# A minibinder against a weevil papain-family peptidase

Our target was a protein from weevils (Curculionidae) containing a peptidase C1A papain C-terminal domain. The site centred on a largely nonpolar patch formed by its strands and loops, with charged and polar residues around the rim.

The target sequence, possibly one domain of the protein, was: MNKSDAFAIENSGESYVDIAEADEKGLELAIATLGPVAAAIDASKDGFQFYSDGIYYDPDCGRTQAEMNHAVLVVGYGQEPNGQKYWLVKNSYGPQWGIGGYVRMAKDANNHCGIANEASYPLV

We started from this 67-residue minibinder: MKRRKAFLKDFGTGIHEEVDPDDVEVDDDNLLDSVSYERNGVDVDIYLLRSKDGNKLFAFIVLESDN

In silico complex, binder last:
């Protein structure tokens, strides 16, 4: 059973799905089949604040729920020619930040920055 | 004809609940970002919100359909 399909829909019933904590595979399936997903991350590191291009990876980025401090929209994912995978993340620092307002965050890198901790999406 | 349904998710607790969309204020002071799309005949709006004291983060998800 895929955890992304059977997660904790607490009091709302079938119109809303929480991705199981730290389940990047479930997040990938949600993006591929349903659409953009709300997520929380640790955005506290300088590399994120001053991100300009490339795939963002900081081994010290927090991965626990208590370390999450910023909300973002995960709108896609991809893989660079060298094999590195990323989540395509829309940030809220304006179009001059990052890649037109977006950041490519390391994907399948042990739940980097907690991106799959609290991801949520509607069932539609 | 149109049906609206909304949810508010507290990222700090992981708890979400169905809410009346008219009870949740979205303005320049609390809105971090939003996305809108349509899937399976349902219009979806996702708003990322921050509390006034800055200590809480929410996702406010609004669904609207013709049926």
């Amino acid at each position: 059973m895929n955890k992304s399909d059977a997660f904790a829909i607490e009091n709302s019933g079938e119109s809303y799905v929480d991705i199981a904590e730290a389940d990047e595979k479930g997040l990938e399936l949600a993006i591929a089949t349903l659409g953009p997903v709300a997520a929380a991350i640790d955005a506290s590191k300088d590399g994120f604040q001053f991100y300009s291009d490339g795939i963002y990876y900081d081994p010290d980025c927090g991965r626990t729920q208590a370390e999450m401090n910023h909300a973002v929209l995960v709108v896609g994912y991809g893989q660079e020619p060298n094999g590195q995978k990323y989540w395509l993340v829309k940030n809220s620092y304006g179009p001059q930040w990052g890649i037109g307002g977006y950041v490519r965050m390391a994907k399948d890198a042990n739940n980097h920055c907690g991106i799959a901790n609290e991801a949520s999406y509607p069932l539609v | 004809m149109k049906r609206r349904k909304a949810f508010l998710k507290d990222f700090g607790t992981g708890i979400h609940e169905e809410v009346d969309p008219d009870d949740v204020e979205v303005d320049d002071d609390n809105l971090l970002d939003s996305v809108s799309y349509e899937r399976n005949g349902v219009d979806v709006d996702i708003y990322l919100l921050r509390s006034k004291d800055g200590n809480k983060l929410f996702a406010f998800i609004v669904l609207e359909s013709d049926n």

Nothing was measured in a laboratory: every structure was predicted, and every outcome was judged by computation. A script edited the binder, building each variant from the running best, which at first was the starting design.

## The proline patch and the glutamine at the rim

Let's begin with Y37S and N40F. On binder strand 3, Y37 lay against target G35 and P36 and hydrogen-bonded to the P36 backbone. Loop residue N40 touched target V124 and bonded to its backbone. In simulations, the variant bound about as favorably as the running best. S37 still met target P36 and F40 still met V124, suggesting that both hydrogen bonds were dispensable.

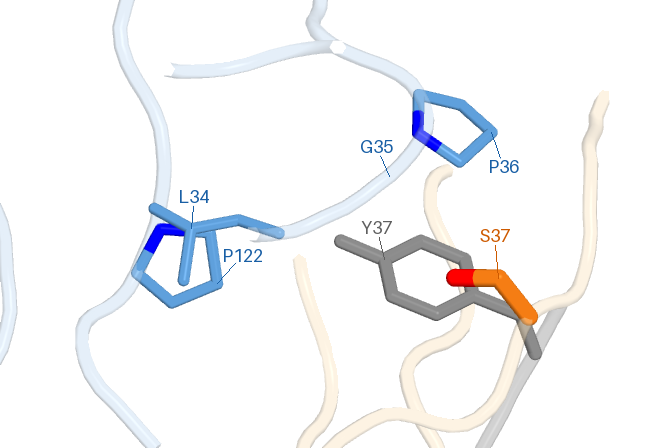
Here is Y37S beside target G35 and P36, with the old side chain gray, the new one orange and target residues blue. Dashes in these pictures mark polar contacts in a single prediction; the text goes by what most predictions agree on, which may be fewer bonds.

Next came K5I and T13E. K5, on strand 1, only grazed target S15, and loop residue T13 grazed target Q65. The modelled interface was plausibly far less stable. The binder could not be placed reliably, and such light original contacts don't explain why.

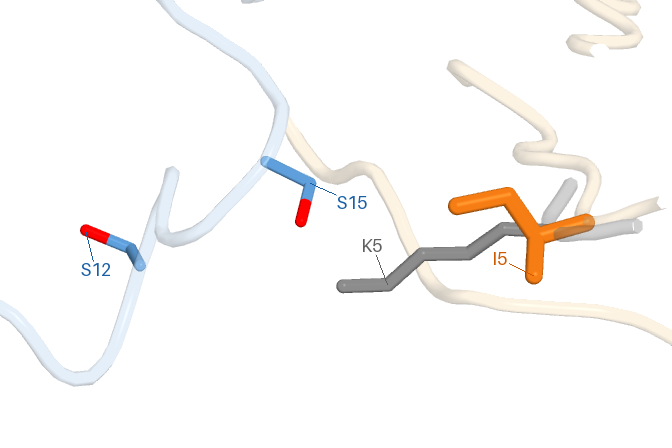
K5I is shown near target S12 and S15.

E18G changed a strand 2 residue with no lasting target contact, while Y37H replaced the tyrosine over target G35 and P36. The prediction was that these edits may render the binder less potent at binding. H37 kept only P36, and binder G12 lost its backbone hydrogen bond to target Q65. Glycine may also have loosened the strand, though the edits weren't separated.

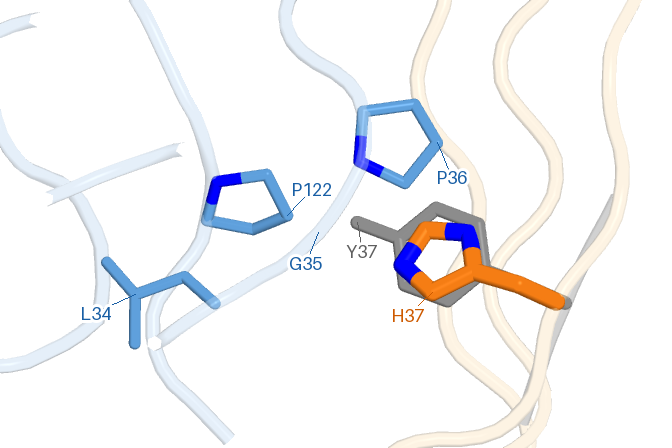
Y37H is shown with target L34, G35 and P36.

## The central nonpolar patch

Y37H was then paired with L48W. Besides the tyrosine at target P36, this changed a strand 4 leucine nestled against target A38, A71, V72 and L73. The pair rendered the binder far less potent in predicted binding. No dependable pose emerged, perhaps because tryptophan was too bulky for the leucine's place.

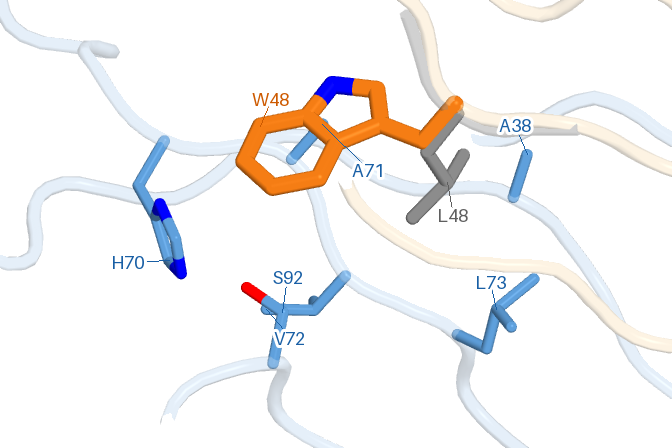
L48W is laid onto the earlier design's pose, among target A38, A71, V72 and L73.

What about K5Q with L48Y, replacing the lysine near target S15 and that same central leucine? In simulations, this variant bound far less favorably than the running best. Its placement was uncertain. A rigid ring may fit this patch poorly, though the lysine edit could have contributed.

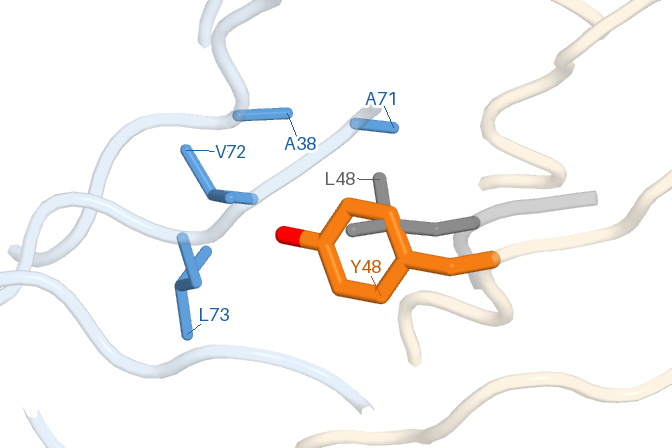
L48Y appears with target A38, A71, V72 and L73.

## The charged and polar rim

K9F and H16P took us to an acidic edge. On strand 1, K9 formed salt bridges with target D18 and E118 and hydrogen bonds to S120 and the E118 backbone. On strand 2, H16 touched target E10 and Y16 and bonded to D18. The computed interface was plausibly less stable, with no trustworthy pose. Phenylalanine cannot form salt bridges and proline disrupts strands, so either could have been responsible.

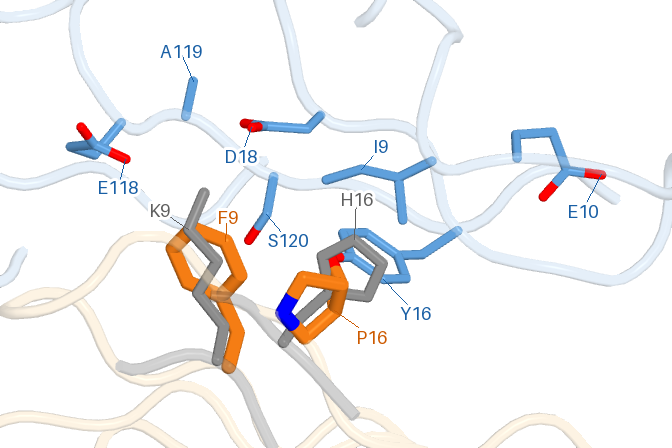
K9F and H16P are shown with target Y16, D18, E118 and S120.

K5E reversed the charge near target S15, and S34M changed a strand 3 serine that brushed target L73 and K90. Modelling suggested that the pair may make binding less potent. The complex was too uncertain to reveal a cause.

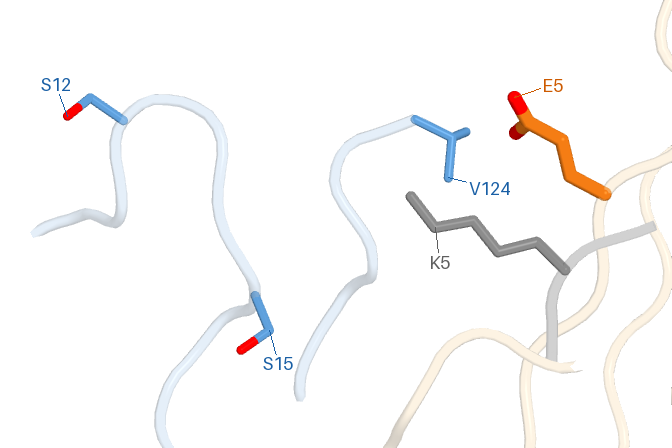
K5E appears with target S12, S15 and V124.

G12H and S34R changed the loop glycine bonded to target Q65 and that same lightly engaged serine. They left the binder neither more nor less potent in predicted binding. H12 kept the backbone bond and added one to the target M68 backbone, while binder R50 bonded to target N69 and H70. R34 made no steady contact, and lost packing along strand 3 may have offset the gains.

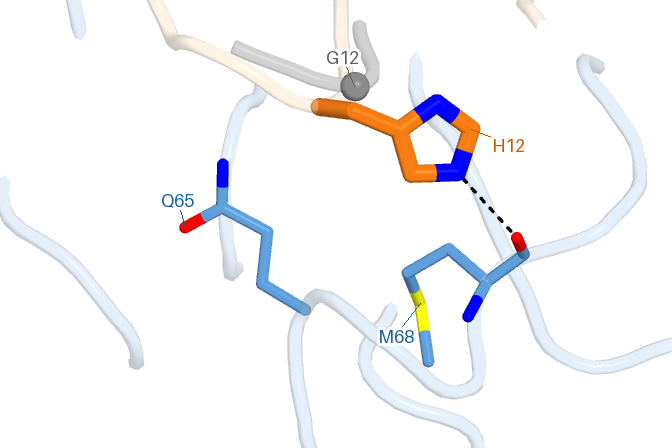
G12H is shown beside target Q65 and M68.

## The target surface facing strands 3 to 5

E18L changed the strand 2 glutamate that lacked a steady partner, and A59L enlarged a strand 5 alanine just reaching target A38. In simulations, the variant bound far less favorably than the running best. No clear pose was found. A branched, nonpolar side chain may have suited position 59 poorly.

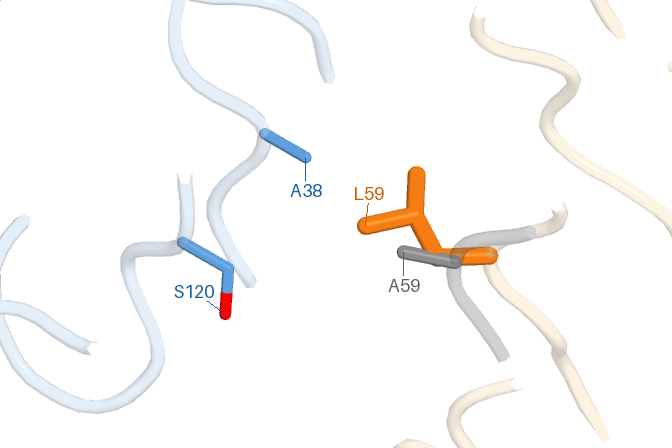
A59L is shown near target A38 and S120.

Then came N40E, at the contact with target V124, and I61K, on strand 5, where isoleucine skimmed target P122. The modelled interface was plausibly as stable as before. The pose shifted and neither new residue held a contact, which suggests that neither original side chain was essential.

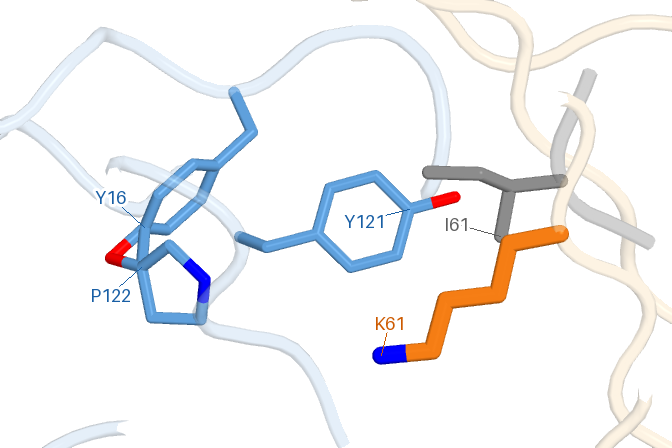
I61K appears with target Y16, Y121 and P122.

Y37W and A59W put tryptophans in place of the tyrosine over target P36 and the alanine near target A38. By prediction, these may render the binder far less potent at binding. It found no reliable position, and crowding by either large ring is a reasonable guess.

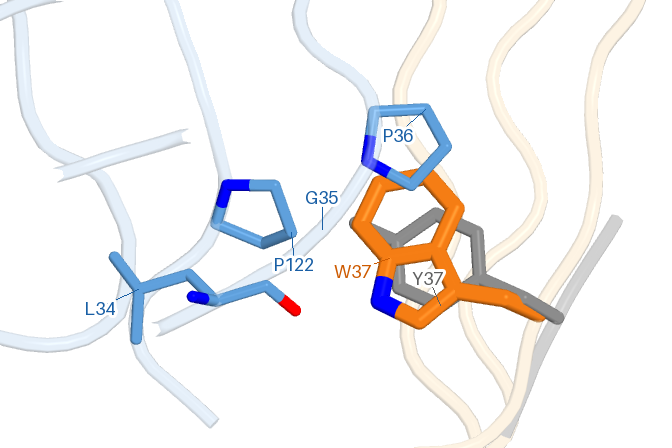
Y37W is laid onto the earlier design's pose, near target L34, G35 and P36.

T13H altered the loop beside target Q65, while L57A shortened a strand 5 leucine resting on target N69 and H70. Together they made predicted binding less potent. H13 had no lasting contact, and A57 merely brushed target A71. Binder G12 traded its bond to target Q65 for one to E118, and binder K9 and Y37 lost bonds to the target backbone. Removing the leucine's packing may have unsettled the interface.

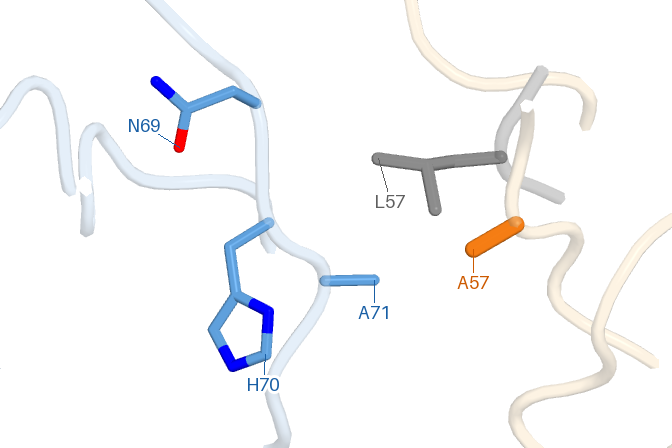
L57A is shown with target N69, H70 and A71.

D33Y and L48F came next. On strand 3, D33 formed a salt bridge with target K90 and touched L73 and S92, while binder L48 occupied the central patch. In simulations, the variant bound far less favorably than the running best. Without a credible pose, we can only suspect the lost charge pair, another ring at 48, or both.

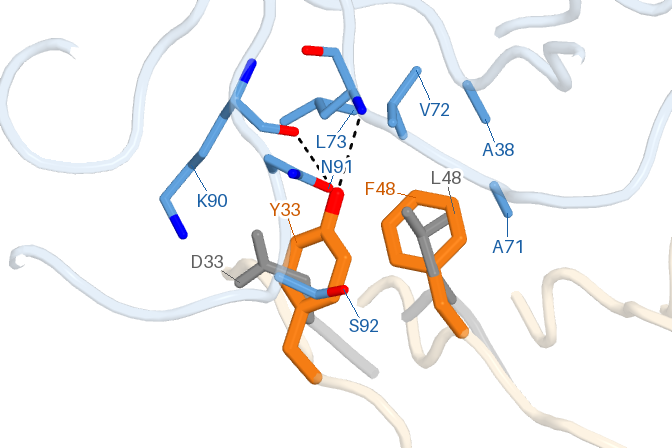
D33Y and L48F appear with target A71, L73, K90 and S92.

R3K exchanged a strand 1 arginine with no steady target contact, and I61V trimmed the isoleucine skimming target P122. The computed interface was plausibly far more stable, and this variant became the running best. K3 remained unengaged, but V61 settled against target Y16 and P122. Binder K5 and H16 gained bonds to the backbones of target E14 and Y16, and binder V42 reached E14, although strand 3 lost some contacts. The smaller valine may have let the sheet sit closer, but neither edit was tested alone.

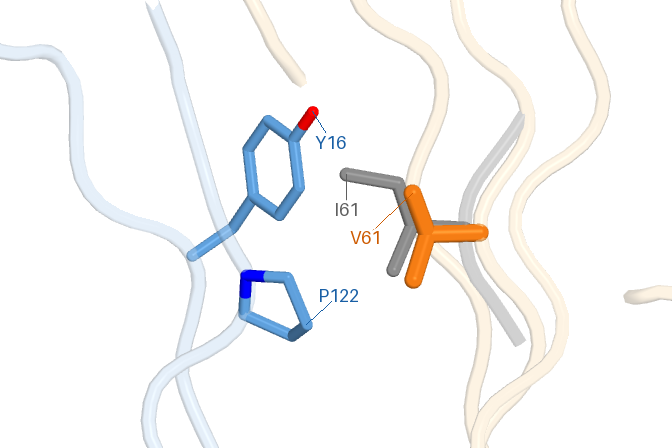
I61V is shown beside target Y16 and P122.

On that background came L48I and A59E. The leucine now touched target A71, V72 and L73, and the alanine grazed target Y16 and A38. Modelling indicated that the pair may render the binder more potent at binding, and both edits were carried forward. I48 kept the leucine's partners, while E59 hydrogen-bonded to target Y16 and lay against A38. Glutamate's slender stem and polar tip may fit where leucine and tryptophan apparently did not.

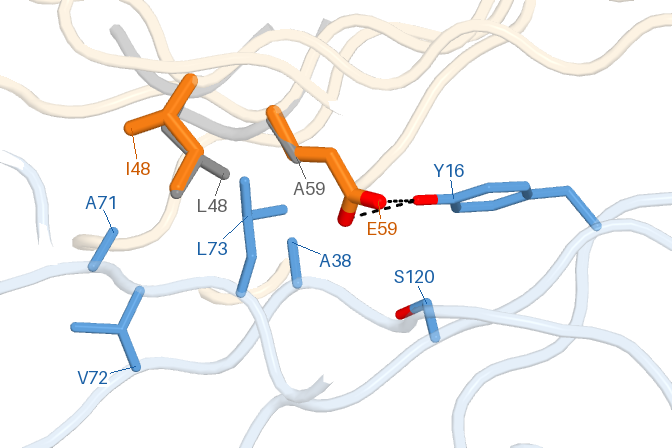
L48I and A59E appear with target Y16, A38, A71, V72 and L73.

L57I and E59S then changed the leucine on target H70 and the glutamate at target Y16 and A38. They rendered the binder far less potent in predicted binding. I57 left H70 and only grazed target A71, while S59 kept the Y16 bond but lost A38. The hydrogen bond alone was apparently insufficient without the surrounding packing.

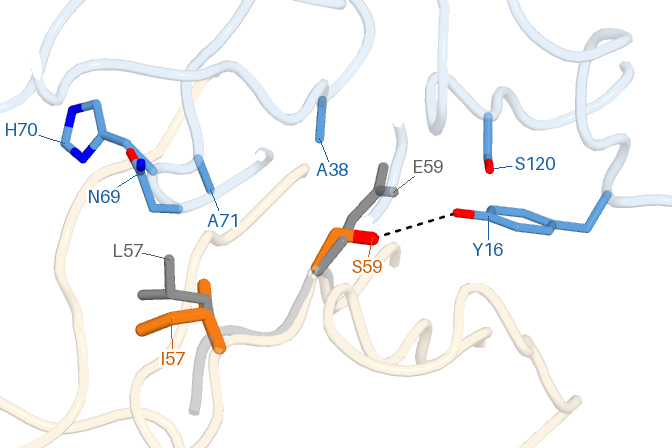
E59S and L57I are shown with target Y16, A38, H70 and A71.

## The acidic edge and the target's C-terminus

K9Y replaced the lysine that paired with target D18 and bonded to E118 and S120, and L63V shortened a strand 5 leucine on target P122. In simulations, this variant bound far less favorably than the running best. The pose shifted: Y9 bonded to target E118, V63 moved to target V124, and binder F7 left target Y16. Losing the salt bridge probably mattered, though the shorter valine may have too.

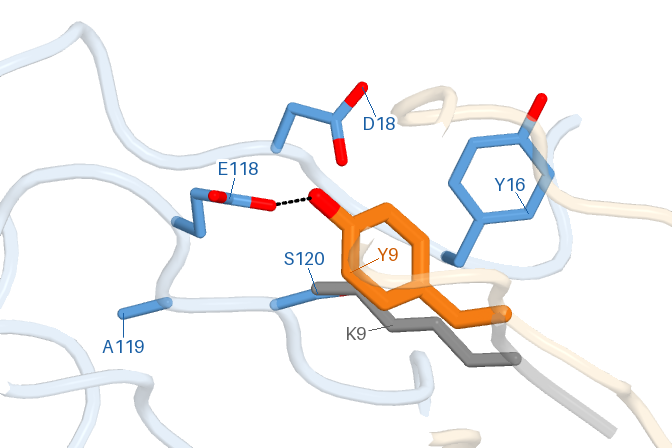
K9Y appears with target D18, E118 and S120.

## The whole interface

The overall best design carried R3K, L48I, A59E and I61V. It was predicted to bind far better than the start, with a confidently modelled interface.

Its sequence was: MKKRKAFLKDFGTGIHEEVDPDDVEVDDDNLLDSVSYERNGVDVDIYILRSKDGNKLFEFVVLESDN

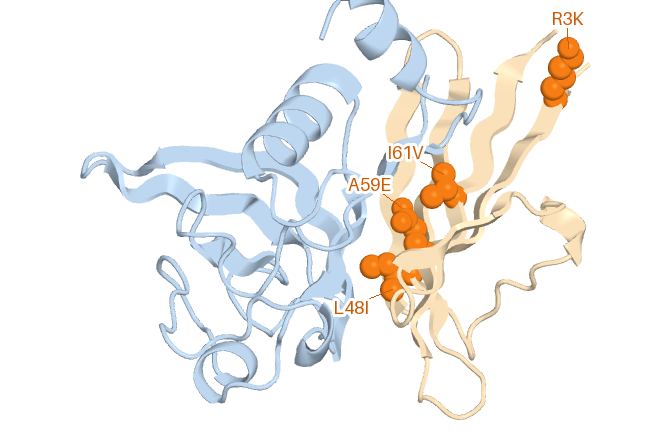
The final complex has the target pale blue, the binder pale orange and side chains that differ from the start as orange spheres.

So what did this target want? At the centre, the predictions favored compact aliphatic side chains: isoleucine or leucine at binder position 48 against target A71 to L73, leucine at 57 against target H70, and valine at 61 against target Y16. At 59 they favored glutamate, which offered both packing and a hydrogen bond. Binder F7, F11, V35 and V44 supplied further packing, but were never varied.

Around the rim, the favored designs kept complementary charges, with binder K9 facing target D18 and binder D33 facing target K90. They also kept binder K5, H16 and L63, whereas position 40 tolerated change.

The predictions argued against aromatics at 9 or 48, large nonpolar residues at 59, and giving up the packing at 57. Because the edits came in pairs, each of these preferences remains an inference.